# Nanobody substitutions against an AgmX/PglI C-terminal domain-containing protein

This site on a bacterial AgmX/PglI C-terminal domain-containing protein posed a mixed chemical problem. A binder had to cover a largely nonpolar helical face while accommodating charged side chains and a neighboring stretch of exposed backbone. All structures and binding outcomes below came from computation, and none from experiment.

Target sequence: MNKLLLVVAFATSACAGGPKRDIRGEIGVKLASAQTPIQACFQNSLYTNRKLRGMYVMQMAVNADTGEFGEINLRRDEPQDPVLRFCVISVLAKLKLDKPPGKRVELESVPIKFDWSNP

Starting nanobody: EVQLVESGGGQVETGGSLRLSCQASGSTFYLYDVAWFRQRPGKEREFVATILDHRGYTTYGSSVKGRFTISRDNAKSTVYLQMNSLKPEDTAVYYCYALPDADRSWGQGTQVTVSS

Backbone model:
């Protein structure tokens, strides 16, 4: 069984003297919670598209007032499987911070790697 | 189980408009995420637009953004694709697809032909 590797890379920003809330850490937790349903997307697409390969690099933003994830675009779409794309977007767009961040947070480059290596 | 029926295709001149419909059977349609895909002649199926079940979140393929609008009417169990400023490159069979239903919830498709 090939393992799905969800690699979340954030551009860290040091906020000197700022609030104690770790908004980027909270975002990381929500993205990590998406790993299992994104793995299901990949496995389902593999069943019907056995040439599925590569990674996504996603752009998205977290809404200032609601904490909802949105503005989801692909900077890189290596698999070129539109059903996989739809499934992944559906998972990410349902993510929401428990508490609104107060200002829009842009995630410019979120890699999603699909591991199809030999077990 | 949801069953999907696409309609509203046809022939239109460049610059024209069409509205496609994706109608679903089933009382839980409002729980579904729905997307439109298309298959242009000689090409692979490609993503067009999606609308999610709860926030009404929408996103579009880059080639249609600004020209196409996806919407839903849950009372009618229907998702629409309003296609404006149509181009010959938009000629395709258009399909709707739903999640989280069974993995193969494709409709039969509706043909759109844009003449120059």
């Amino acid at each position: 069984m090939n393992k799905l590797l969800l690699v979340v890379a954030f551009a860290t920003s040091a906020c000197a003297g700022g609030p104690k809330r770790d908004i980027r850490g909270e975002i990381g937790v929500k993205l990590a919670s998406a790993q299992t349903p994104i793995q299901a997307c990949f496995q389902n697409s593999l069943y019907t598209n056995r040439k599925l390969r590569g990674m996504y690099v996603m752009q998205m933003a977290v809404n200032a007032d609601t904490g909802e994830f949105g503005e989801i675009n692909l900077r890189r779409d290596e698999p070129q499987d539109p059903v996989l794309r739809f499934c992944v977007i559906s998972v990410l767009a349902k993510l929401k911070l428990d508490k609104p961040p107060g200002k829009r947070v842009e995630l410019e480059s979120v890699p999603i790697k699909f591991d199809w290596s030999n077990p | 189980e949801v069953q999907l029926v696409e309609s509203g295709g046809g022939q239109v001149e460049t610059g024209g408009s069409l509205r496609l419909s994706c109608q679903a059977s089933g009382s839980t349609f409002y729980l579904y995420d729905v997307a439109w895909f298309r298959q242009r002649p000689g090409k692979e199926r490609e993503f067009v637009a999606t609308i999610l079940d709860h926030r009404g979140y929408t996103t579009y393929g880059s080639s249609v953004k600004g020209r196409f609008t996806i919407s839903r009417d849950n009372a009618k169990s229907t998702v629409y694709l309003q296609m404006n400023s149509l181009k010959p490159e938009d000629t395709a069979v258009y399909y709707c697809y739903a999640l989280p239903d069974a993995d193969r919830s494709w409709g039969q498709g509706t043909q759109v032909t844009v003449s120059s």

Residues are numbered sequentially along each chain, without an antibody numbering scheme. Each round altered the working design, the best so far, and was compared with it.

## Round 1: R55I and Y57F

Together, R55I and Y57F lowered predicted affinity. In the binder's CDR2, Arg55 had formed a salt bridge with target Glu68 and hydrogen bonds to the backbone of Phe69 and Ala93, while Tyr57 bonded to the target backbone at Glu71 and Ile72. Ile55 only touched Ala93, and Phe57 only grazed the surface. Losing these polar groups probably mattered, though their effects were not separated.

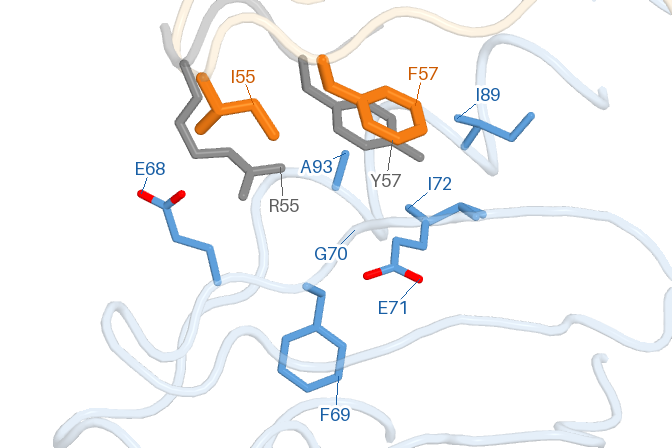
R55I and Y57F near target Glu68 to Ile72 and Ala93, with old side chains gray, new ones orange and target residues blue. Only one of the repeated predictions is pictured each time, with dashes for its possible hydrogen bonds; a bond that most other predictions lack is treated as absent in the text.

## Round 2: Y57R

Y57R was predicted to be harmful. Arg57 gave up the tyrosine's bonds to target Glu71 and Ile72 and turned to Glu68, Phe69 and Ala93. These were already partners of binder Arg55, which lost its Phe69 bond, suggesting that the arginines competed.

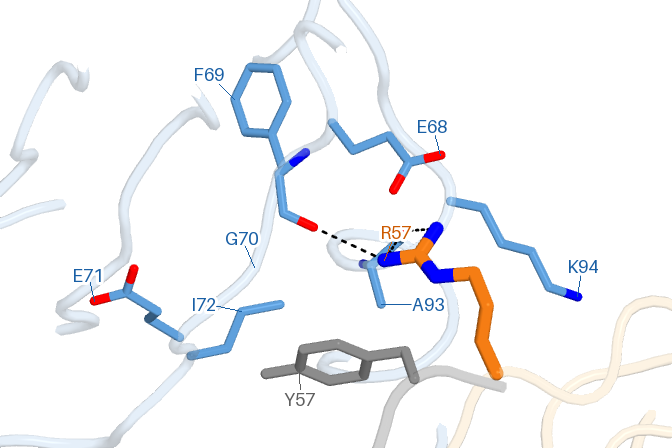
Y57R beside target Glu68 to Ile72, Ala93 and Lys94.

## Round 3: A35F

Predicted affinity fell sharply with A35F. Ala35, in CDR1, had rested against target Phe86, and the variant could not be placed reliably on the target. A second aromatic ring probably did not fit this close contact.

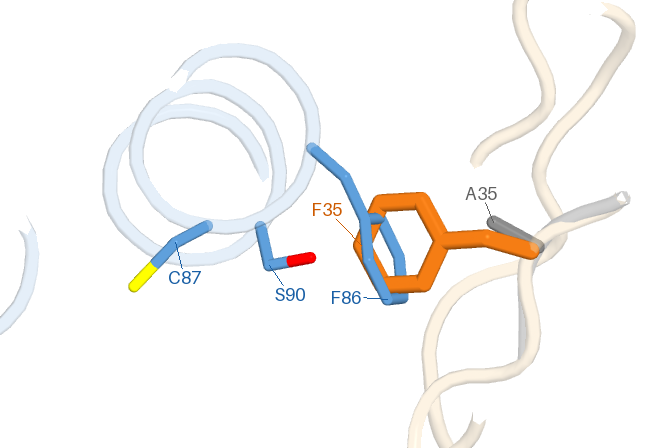
A35F laid onto the earlier design's pose, with target Phe86, Cys87 and Ser90.

## Round 4: T50S and R55S

The combination of T50S and R55S was predicted to be harmless but no improvement, and was not kept. In CDR2, Ser50 retained the threonine's contact with target Phe86, which the binder's framework Phe47 now also reached. Ser55 lost the arginine's salt bridge and backbone bonds. Either these were dispensable or the change at position 50 offset their loss.

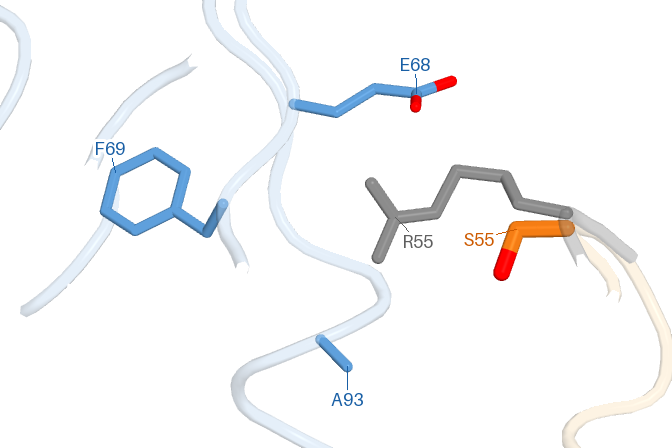
R55S near target Glu68, Phe69 and Ala93.

## Round 5: Y57D and R104E

Y57D with R104E was expected to hurt binding. Tyr57 had lain along target Gly70 to Ile72, and CDR3 Arg104 against target Tyr47, but the variant had no dependable binding geometry. A short carboxylate seemed poorly suited to a region bearing target Glu68 and Glu71, although R104E may also have contributed.

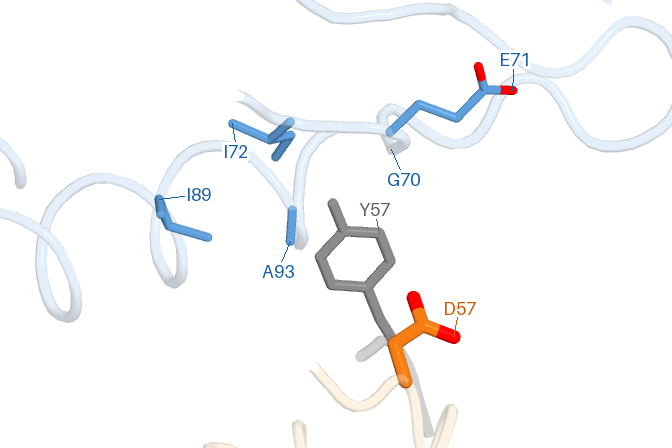
Y57D near target Gly70 to Ile72, Ile89 and Ala93.

## Round 6: T50A

Predicted affinity was higher with T50A, which entered the working design. Like the threonine, Ala50 touched target Phe86, so the contacts alone did not explain the gain. Removing a hydroxyl from beside a nonpolar ring may have lowered the cost of burying this position.

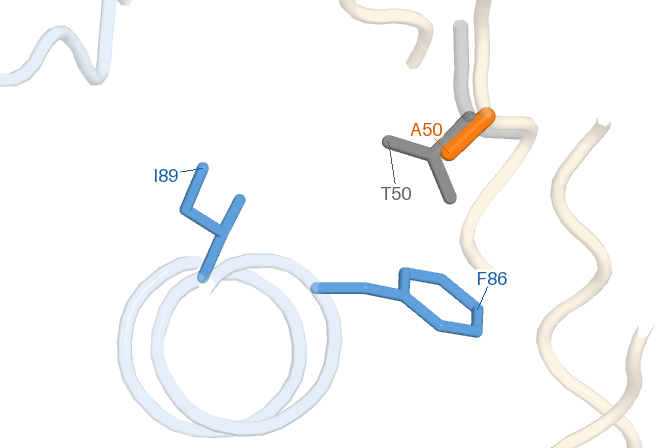
T50A beside target Phe86 and Ile89.

## Round 7: D33N

D33N reduced predicted affinity. Asp33, in CDR1, had touched target Phe86 and formed a salt bridge with Lys94. Asn33 kept the ring contact and hydrogen-bonded to target Ser90, but the salt bridge disappeared, as did binder Leu52's contact with Ser90. Because the amide is similar in shape, the missing charge was the likely cause.

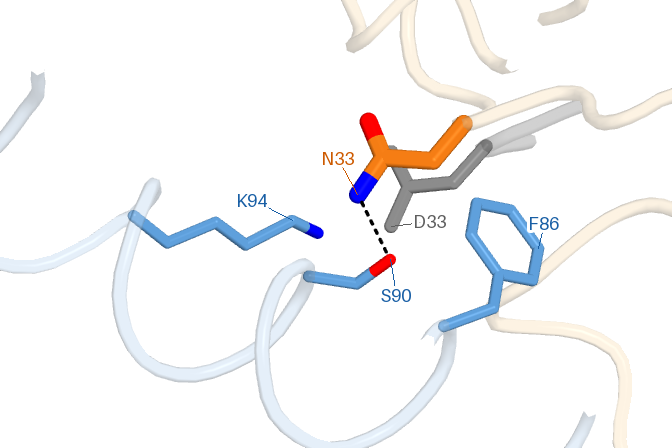
D33N with target Phe86, Ser90 and Lys94.

## Round 8: D33V

D33V was predicted to be very harmful. The model no longer settled on a convincing complex. Valine offered target Lys94 no charge and Ser90 no hydrogen bond, which may explain why it fared worse than asparagine.

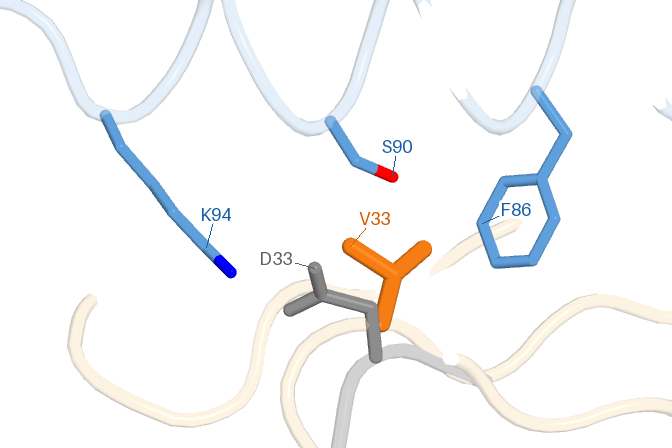
D33V laid onto the earlier design's pose, with target Phe86, Ser90 and Lys94.

## Round 9: A50L

A50L left predicted affinity about the same, so alanine stayed. Leu50 reached target Ile89 as well as Phe86, and binder Arg104 gained a hydrogen bond to target Asn44. The added contacts brought no net benefit, but the tolerance of leucine suggested that alanine's advantage lay in nonpolar character more than small size.

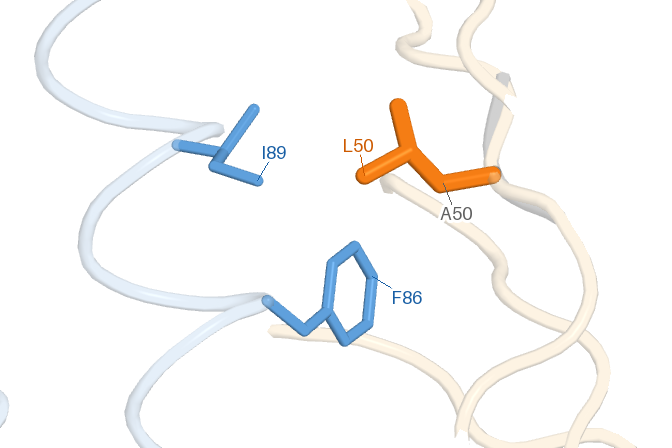
A50L against target Phe86 and Ile89.

## Round 10: D53S

D53S was predicted to be helpful and was carried forward. Asp53, in CDR2, had only brushed target Lys94, and Ser53 made no persistent contact, while binder Phe47 gained one with target Arg85. The cause was unclear. One possibility was relief from desolvating a carboxylate that had no firm partner.

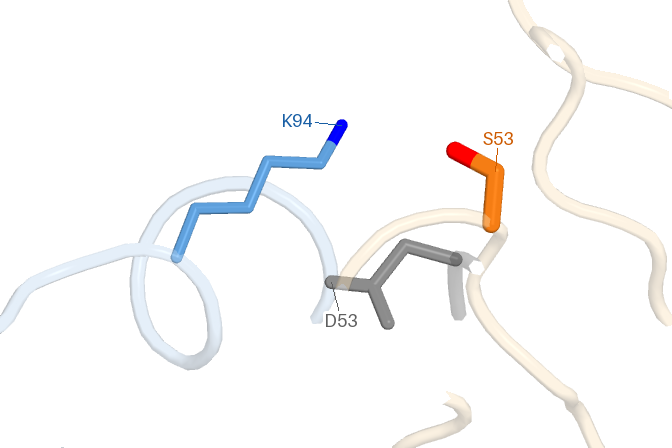
D53S near target Lys94.

## Round 11: H54V

Predicted affinity was essentially unchanged by H54V, which was not adopted. Histidine and valine both lay against target Lys94 from this CDR2 position, so the imidazole appeared unnecessary. Binder Arg55 lost its bond to the target Phe69 backbone without evident cost.

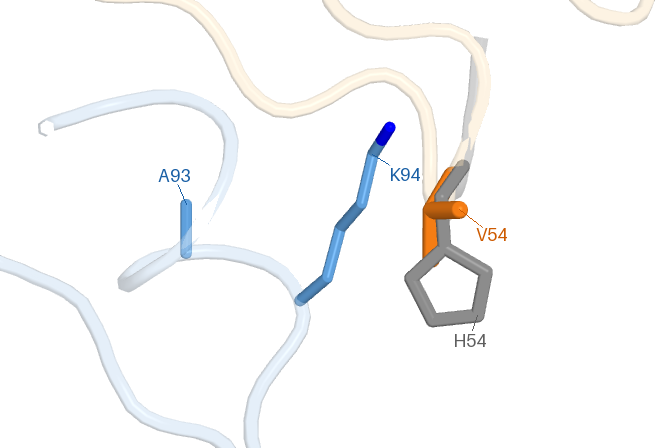
H54V beside target Ala93 and Lys94.

## Round 12: V34D and Y97F

V34D and Y97F together were expected to hurt binding severely. The contacts changed too little to explain this: CDR1 residue 34 still skimmed target Phe86, CDR3 Phe97 covered Val83 and Phe86 as the tyrosine had, and binder Phe47 lost target Arg85. Residue 34 usually faces a nanobody's core, where a charge could disturb the fold, but neither substitution was tested alone.

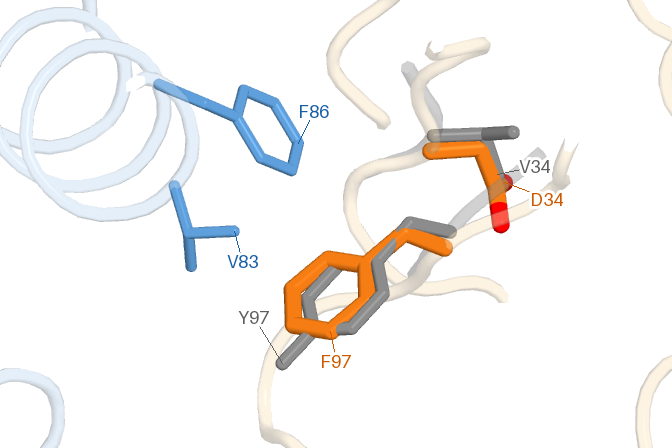
V34D and Y97F near target Val83 and Phe86.

## Round 13: L52V and P100R

L52V with P100R raised predicted affinity, and both joined the working design. In CDR2, Leu52 had touched target Ser90 and Lys94, and Val52 added Ala93. Binder Asp33 gained contact with Ser90, Arg104 shifted from target Tyr47 to Asn44, and Phe47 left Arg85. Neither proline nor arginine at CDR3 position 100 engaged the target consistently. Valine may have fitted the helix more closely, but an effect of Arg100 on loop shape or charge could not be excluded.

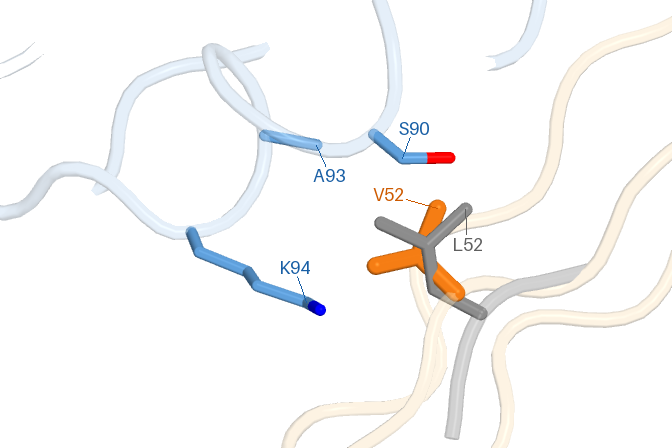
L52V against target Ser90, Ala93 and Lys94.

## Round 14: R55K

R55K was predicted to be neutral, and arginine was retained. Lys55 still touched target Glu68 without the salt bridge, and its backbone partners were Lys94 and Leu95 instead of Phe69 and Ala93. Binder Tyr57 lost its bond to target Glu71. As in round 4, the arginine's particular interactions appeared replaceable.

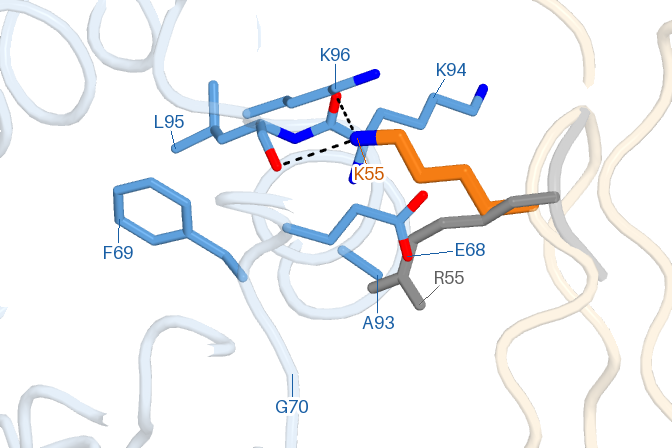
R55K among target Glu68 to Gly70 and Ala93 to Lys96.

## Round 15: D33I

Predicted affinity was far lower with D33I. Asp33 had touched target Phe86 and Ser90 while pairing with Lys94, whereas the isoleucine variant yielded no trustworthy complex. As with valine, a branched nonpolar side chain apparently could not serve this polar edge of the helix.

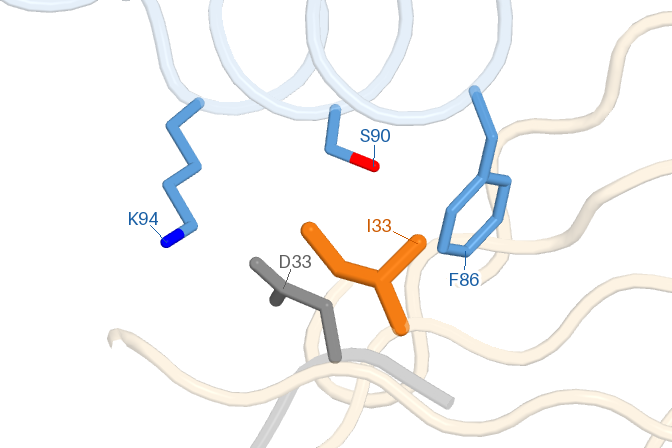
D33I near target Phe86, Ser90 and Lys94.

## Round 16: Y57Q

Y57Q was expected to hurt binding. Gln57 bonded to the target backbone at Phe69 and Ala93 instead of Glu71 and Ile72, and lost the ring's packing against Gly70, Ile72 and Ala93. Binder Arg55 gave up its Phe69 bond and touched Lys94, while Val52 lost Ser90. Like arginine here, glutamine found other backbone partners that apparently did not make up for the tyrosine's.

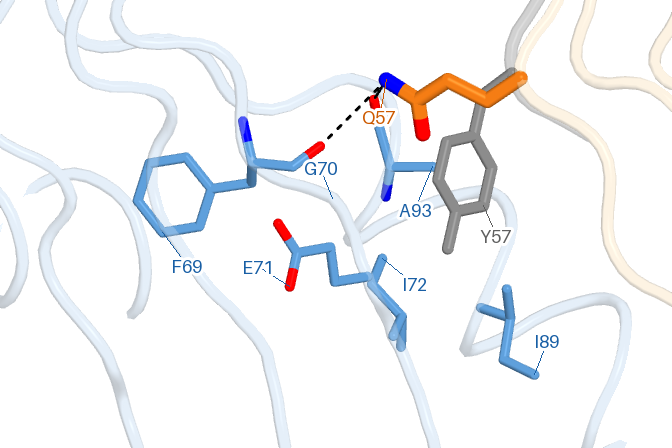
Y57Q beside target Phe69 to Ile72, Ile89 and Ala93.

## The final design

The best design emerged in round 13 and carried T50A, L52V, D53S and P100R. Its predicted affinity was far higher than that of the starting nanobody, and its interface was modelled with confidence.

Final nanobody: EVQLVESGGGQVETGGSLRLSCQASGSTFYLYDVAWFRQRPGKEREFVAAIVSHRGYTTYGSSVKGRFTISRDNAKSTVYLQMNSLKPEDTAVYYCYALRDADRSWGQGTQVTVSS

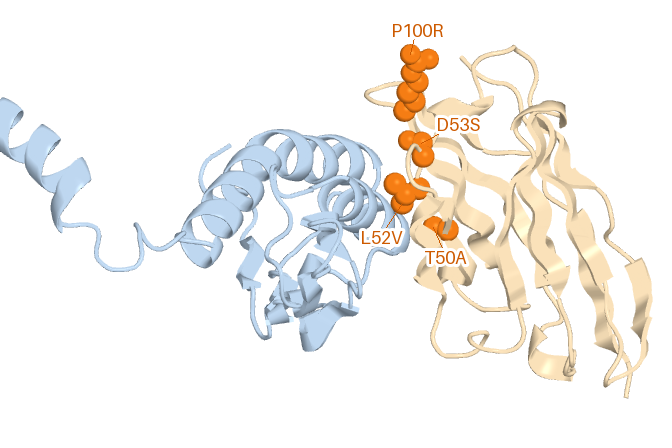
The whole final complex, with the target pale blue, the binder pale orange and the side chains that differ from the start as orange spheres.

## What the predictions favored at this site

Target Phe86 was the center of the interface, surrounded by binder Asp33, Ala35, Phe37, Phe47, Ala50, Tyr97 and Leu99, with Trp106 covering nearby target Val83. The predictions favored small alanine over phenylalanine at binder position 35, and a nonpolar residue at 50, where alanine and leucine were comparable.

Around this center, they favored aspartate at binder position 33, paired with target Lys94, and tyrosine at 57, combining ring packing with hydrogen bonds to the target backbone at Glu71 and Ile72. Serine was preferred to aspartate at 53, while 54 and 55 appeared more permissive. Val52 and Arg100 were supported only as a pair.

The predictions argued against bulk at binder position 35, loss of the charge at 33, especially to a nonpolar residue, replacement of Tyr57, and the combination of V34D with Y97F.